# Mutating a helical minibinder against Cse2/CasB

## The starting design

The starting design is a 63-residue minibinder that lays its helices 2 and 3 against an arginine-rich face of the type I-E CRISPR-associated protein Cse2/CasB from Beijerinckiaceae.

Target sequence: MTQLDAPEQTASPEEERGIGFALVNEVRGLLNAERRGDLAELRRLDPDQPQAPAFFRILARVAPEAGVESMRRYAHYLRILALNPDALSNDRLGAVMAAAGLSESRVQRMLTARGESLHDQLRLIARRLANAGNVPWSGFRDLLLTTDEDKVERKRMMIARDYWRALDRQQSQS

Starting binder sequence: GDEFYDYFEKEISKFNKLLSERTKKKLKSLQKIFYEDYKEDGLTEELKKEMEEEIADVIEQDK

All structures and binding effects described here are computed, and none has been measured.

On binder helix 2, R22 and K26 pair with the target's loop residue D46, while L30, I33 and F34 cover target L124. Farther along, D37 and E40 meet the target's R106 and R109. Helix 3 presents a row of acidic side chains to target R43, R44, R123, R127 and R128. Each variant is compared with the template, the best design up to that point.

## Helix 2 at the target's D46 loop and L124

R22S, in binder helix 2, is predicted to bind worse. The arginine forms a salt bridge with target D46 and lies against Q49, and serine is probably too short to do either. The variant cannot be placed reliably, and the template stays.

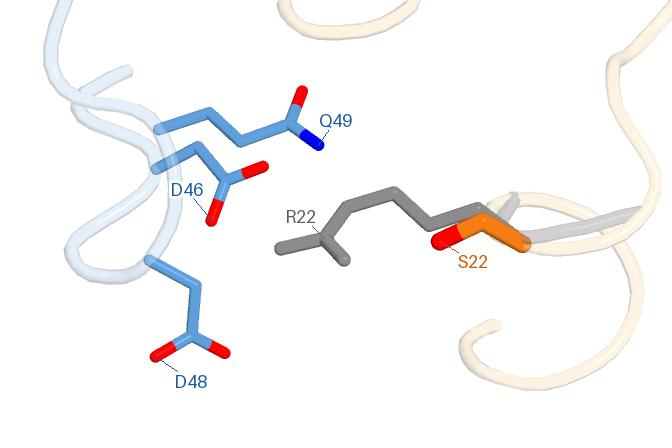
R22S laid onto the template's pose near target D46, D48 and Q49, with the old side chain gray, the new one orange and target residues blue. Throughout, dashed lines are the polar contacts of just the one model drawn; the text goes by what most predictions agree on, which may be fewer bonds.

With R22G, the modelled interaction gets weaker, and the placement is again uncertain. Glycine offers the D46 loop no side chain and may also loosen the helix. The template keeps R22.

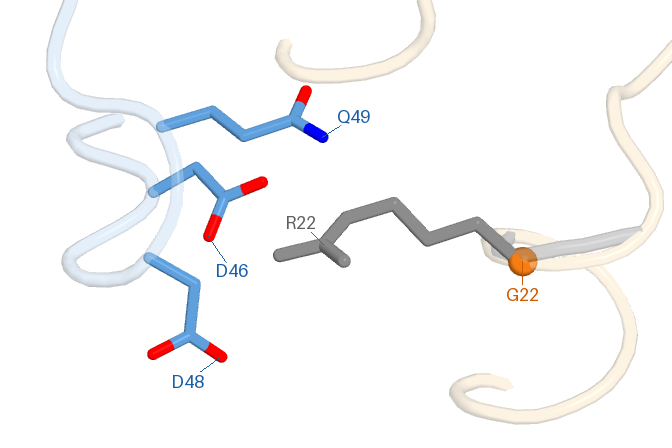
R22G laid onto the template's pose beside target D46, D48 and Q49.

I33N, midway along helix 2, is predicted to stabilize the complex and is carried forward. Isoleucine touches target D120 and L124, whereas asparagine keeps only the L124 contact. The contacts show no gain, but a polar amide may be a more suitable neighbor for the charged D120.

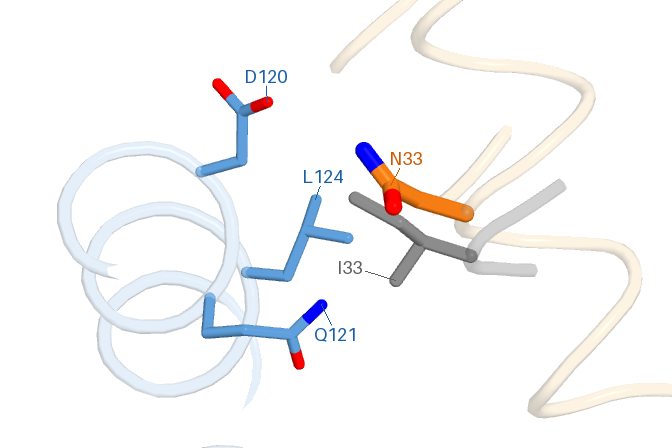
I33N with target D120, Q121 and L124.

R22E is predicted to bind far worse and is dropped. No dependable pose emerges, but replacing the partner of target D46 with an acid probably turns attraction into repulsion, in a loop that also carries D48.

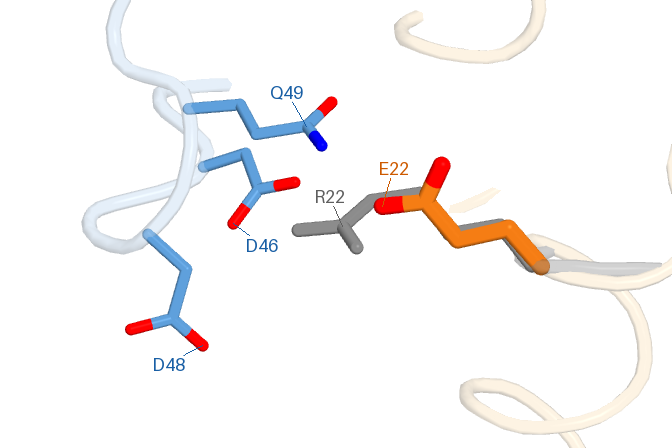
R22E laid onto the template's pose next to target D46, D48 and Q49.

## Helix 3 along the target's R127 and R128

E53Q, in binder helix 3, is predicted to bind better and joins the template. Glutamine gives up the salt bridge to target R127 but still rests against that arginine and hydrogen-bonds to N131. The contacts do not explain the gain. Possibly the charge is dispensable because binder E54 and D57 also pair with R127.

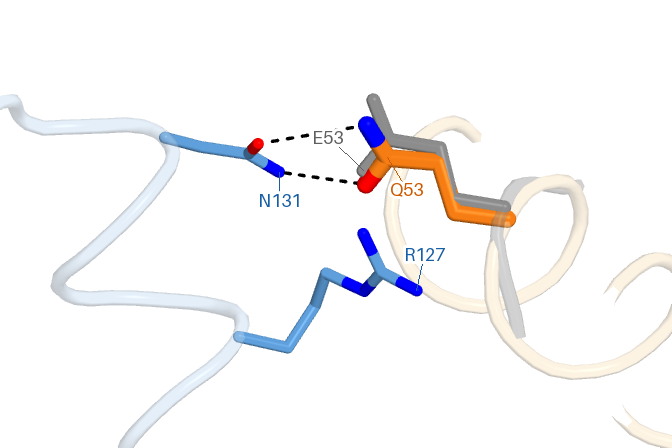
E53Q with target R127 and N131.

E36V/E50D, with one mutation in each interface helix, is predicted to destabilize the complex greatly and is not kept. In the template, E36 touches target R109, while E50 lies along R127 and R128 and forms a salt bridge with the latter. Valine is a poorer helix former and aspartate has less reach, but the pose is uncertain and neither mutation can be singled out.

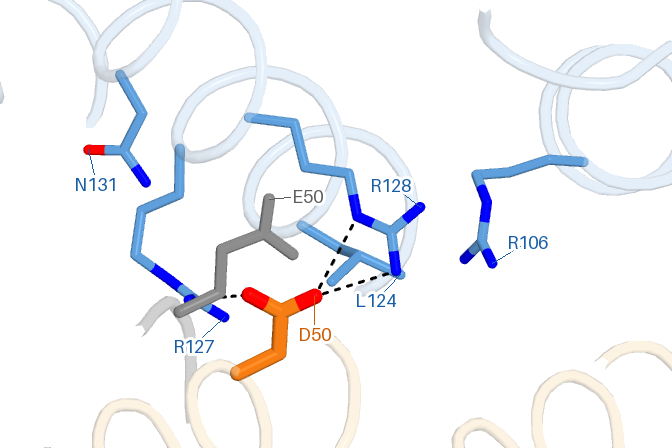
The E50D mutation of E36V/E50D with target R106, L124, R127, R128 and N131.

For E50Y, the modelled interaction gets much weaker, so E50 stays. Tyrosine leans on target R128 and N131, losing the glutamate's salt bridge and its contact with R127. Binder D37 picks up a salt bridge to R128 but no longer nestles against R106. Bulk apparently cannot replace a well-placed acid here.

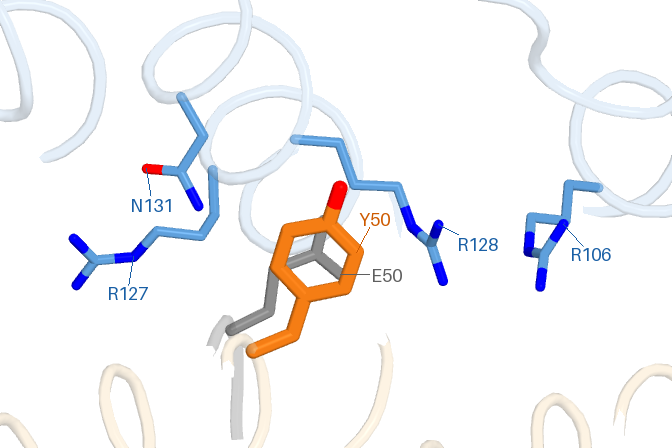
E50Y with target R106, R127, R128 and N131.

Q53I is predicted to bind much worse and is discarded. Its pose is unresolved, but isoleucine cannot supply glutamine's hydrogen bond to target N131, and its branched shape may fit poorly beside R127.

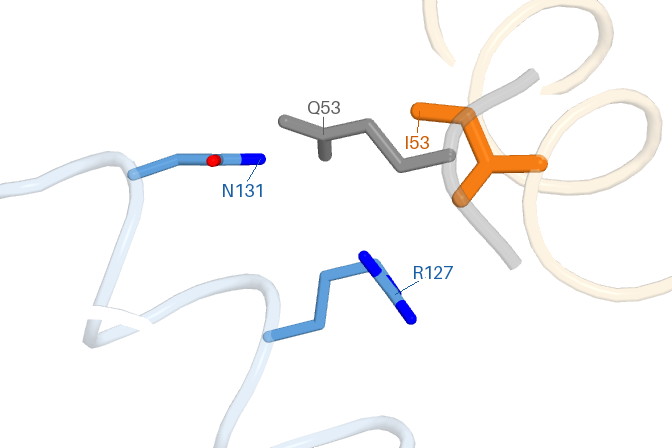
Q53I with target R127 and N131.

## The target's D120 and flanking arginines

S29R/E46P, in helices 2 and 3 respectively, is predicted to stabilize the complex and becomes the template. S29 only grazes target D120, whereas arginine reaches it to form a salt bridge. E46 by now has only a marginal contact with target R128, and proline makes no lasting contact. The new charge pair is a plausible source of the gain, although neither mutation is tested alone.

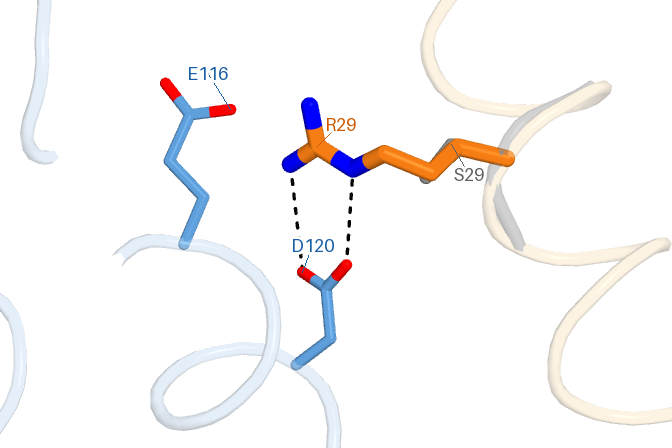
The S29R mutation of S29R/E46P with target E116 and D120.

E40S/D57N is predicted to bind far worse, and the template is unchanged. In helix 2, E40 hydrogen-bonds to target S103 and S105 and pairs with R109. In helix 3, D57 forms salt bridges with target R43, R44, R123 and R127. Removing both charges probably weakens separate anchors at once, but the variant has no trustworthy pose and their shares are unknown.

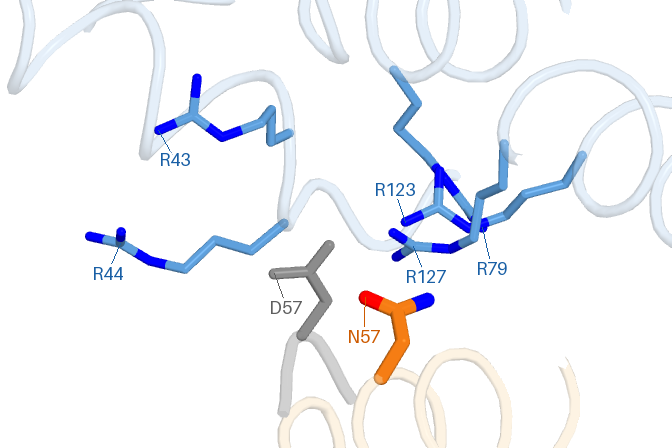
The D57N mutation of E40S/D57N with target R43, R44, R79, R123 and R127.

With N33I, a return to the starting residue, the modelled interaction gets much weaker. In the current template, N33 hydrogen-bonds to target D120 as well as touching L124. Isoleucine contacts both residues, and binder L30 regains its contact with L124, but the hydrogen bond is gone. That polar link seems to matter more than extra hydrophobic contact, and N33 is retained.

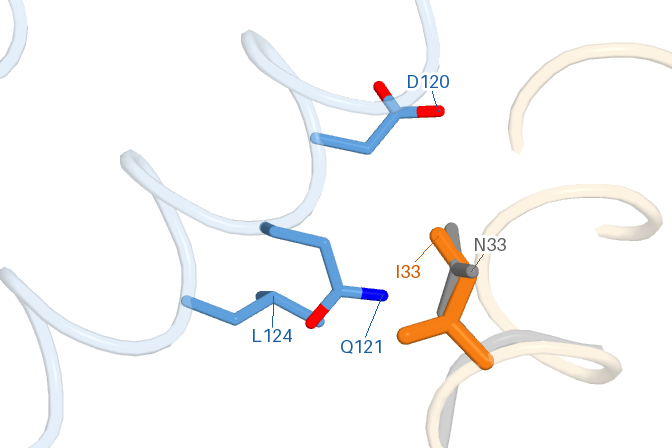
N33I with target D120, Q121 and L124.

D37E, in helix 2, leaves predicted binding about the same and is not adopted. Both acids form salt bridges with target R106 and R109, and glutamate also lies against R106. These flexible arginines appear to accommodate either length.

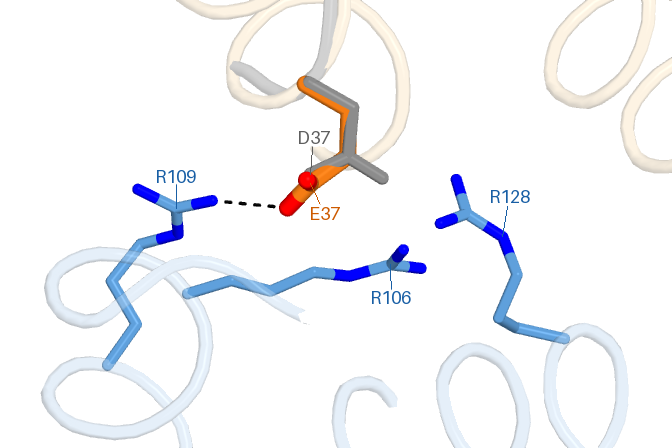
D37E with target R106, R109 and R128.

## The rim and center of the interface

With R22Y, the modelled interaction is essentially unchanged, and the template keeps arginine. Tyrosine replaces the salt bridge to target D46 with a hydrogen bond and rests against D46 and Q49. Considered with the serine, glycine and glutamate variants, this suggests that the position needs a long hydrogen-bond donor, which need not be charged.

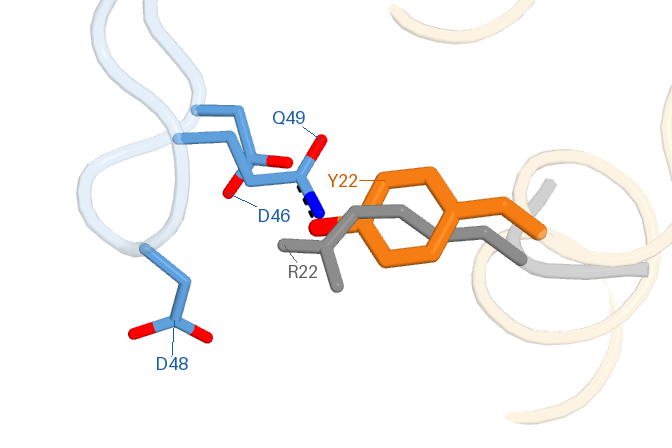
R22Y with target D46, D48 and Q49.

Q53R is predicted to destabilize the complex severely and is set aside. The model cannot settle on a pose, but a positive charge in place of the amide that meets target R127 and N131 would probably be repelled by R127.

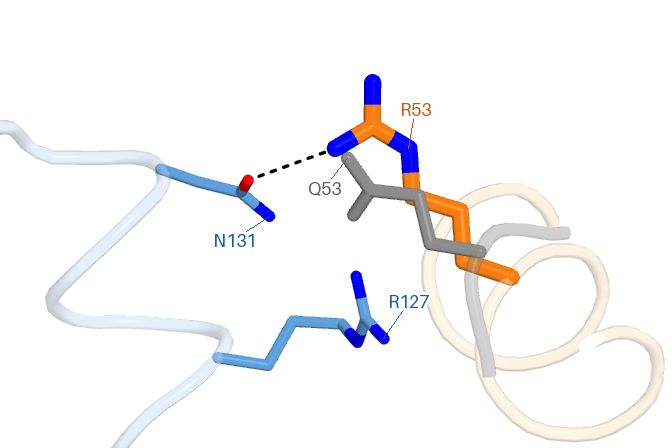
Q53R with target R127 and N131.

E40D is predicted to bind worse, so E40 remains. Aspartate keeps the charge but holds none of the glutamate's links to target S103, S105 and R109, presumably because it is too short. Elsewhere, binder D37 gains a backbone hydrogen bond with R109 and Y38 meets R106 and L124, while K49 leaves target N131. These shifts do not appear to compensate.

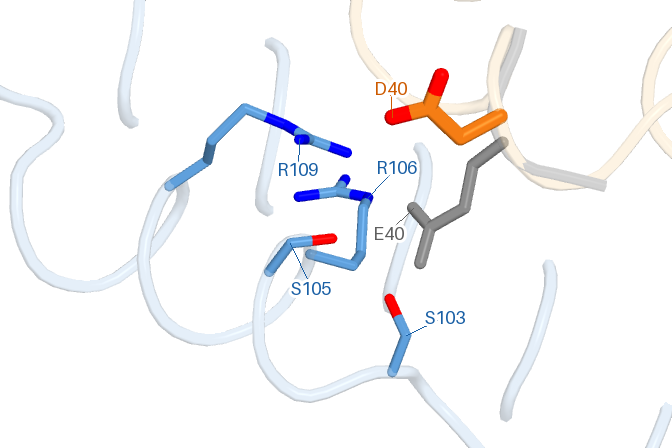
E40D with target S103, S105, R106 and R109.

For N33K, the modelled interaction gets far weaker, and the mutation is not kept. The binder adopts a different pose, in which lysine hydrogen-bonds to target N90 and S138 and touches R92, away from D120 and L124. Although lysine could in principle pair with D120, its length or charge may not suit a site so close to the target's arginines.

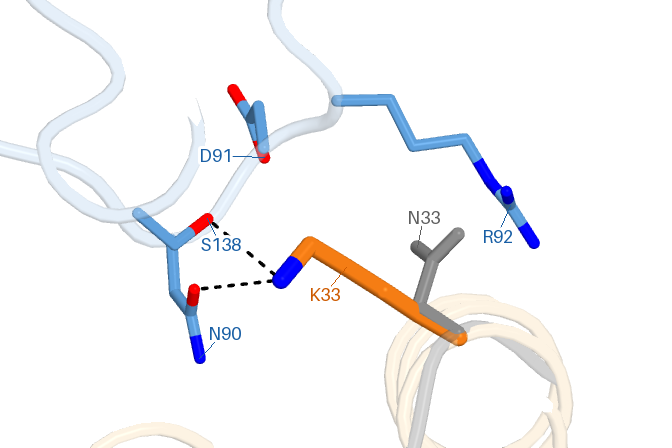
N33K with target N90, D91, R92 and S138, the old binder laid onto the new pose.

K26E/Q61A is predicted to bind much worse and is not carried forward. K26, in helix 2, pairs with target D46. Q61, late in helix 3, touches D46 and hydrogen-bonds to the backbone of target R44 and L45. The variant cannot be positioned with confidence. Charge repulsion and lost hydrogen bonds could both loosen the hold on this loop, and their effects cannot be separated.

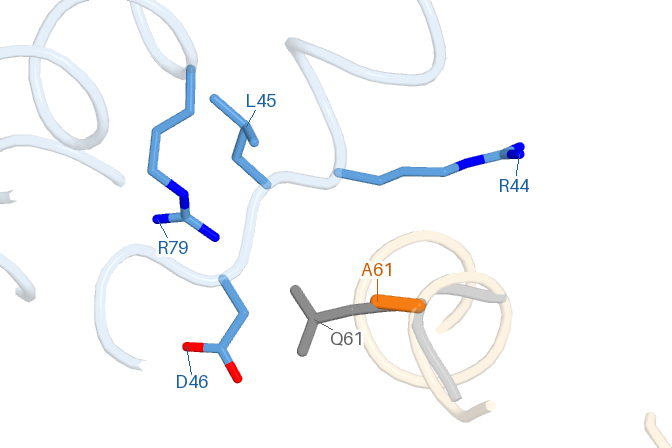
The Q61A mutation of K26E/Q61A laid onto the template's pose, with target R44, L45, D46 and R79.

## The resulting design

The best design overall carries S29R/I33N/E46P/E53Q. It is predicted to bind far better than the starting design, and its interface is modelled with confidence.

Final binder sequence: GDEFYDYFEKEISKFNKLLSERTKKKLKRLQKNFYEDYKEDGLTEPLKKEMEQEIADVIEQDK

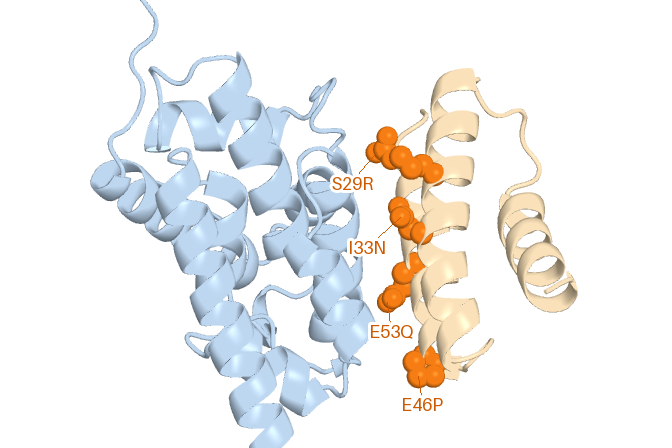
The whole final complex, with the target pale blue, the binder pale orange and the side chains that differ from the start as orange spheres.

## What the target wants from a binder

The predictions favor acids matched in reach to the target's arginines. Binder position 37 accepts aspartate or glutamate opposite R106 and R109, while position 40 prefers glutamate to reach S103, S105 and R109. E50 pairs with target R128, and E54 and D57 engage the cluster of R43, R44, R123 and R127, although neither of those two is mutated alone.

Neutral amides are favored at binder position 33, where asparagine links to target D120 beside the L124 contact of F34, and at position 53, where glutamine meets R127 and N131. The target's acidic spots call for long donors: arginine or tyrosine at position 22 for D46 and, on the evidence of paired mutations only, lysine at 26 and arginine at 29 for D46 and D120. Q61 holds the backbone of the D46 loop in the model.

The predictions argue against very small or acidic residues at position 22, a shortened acid at 40, tyrosine at 50, and isoleucine or a positive charge at 33 or 53.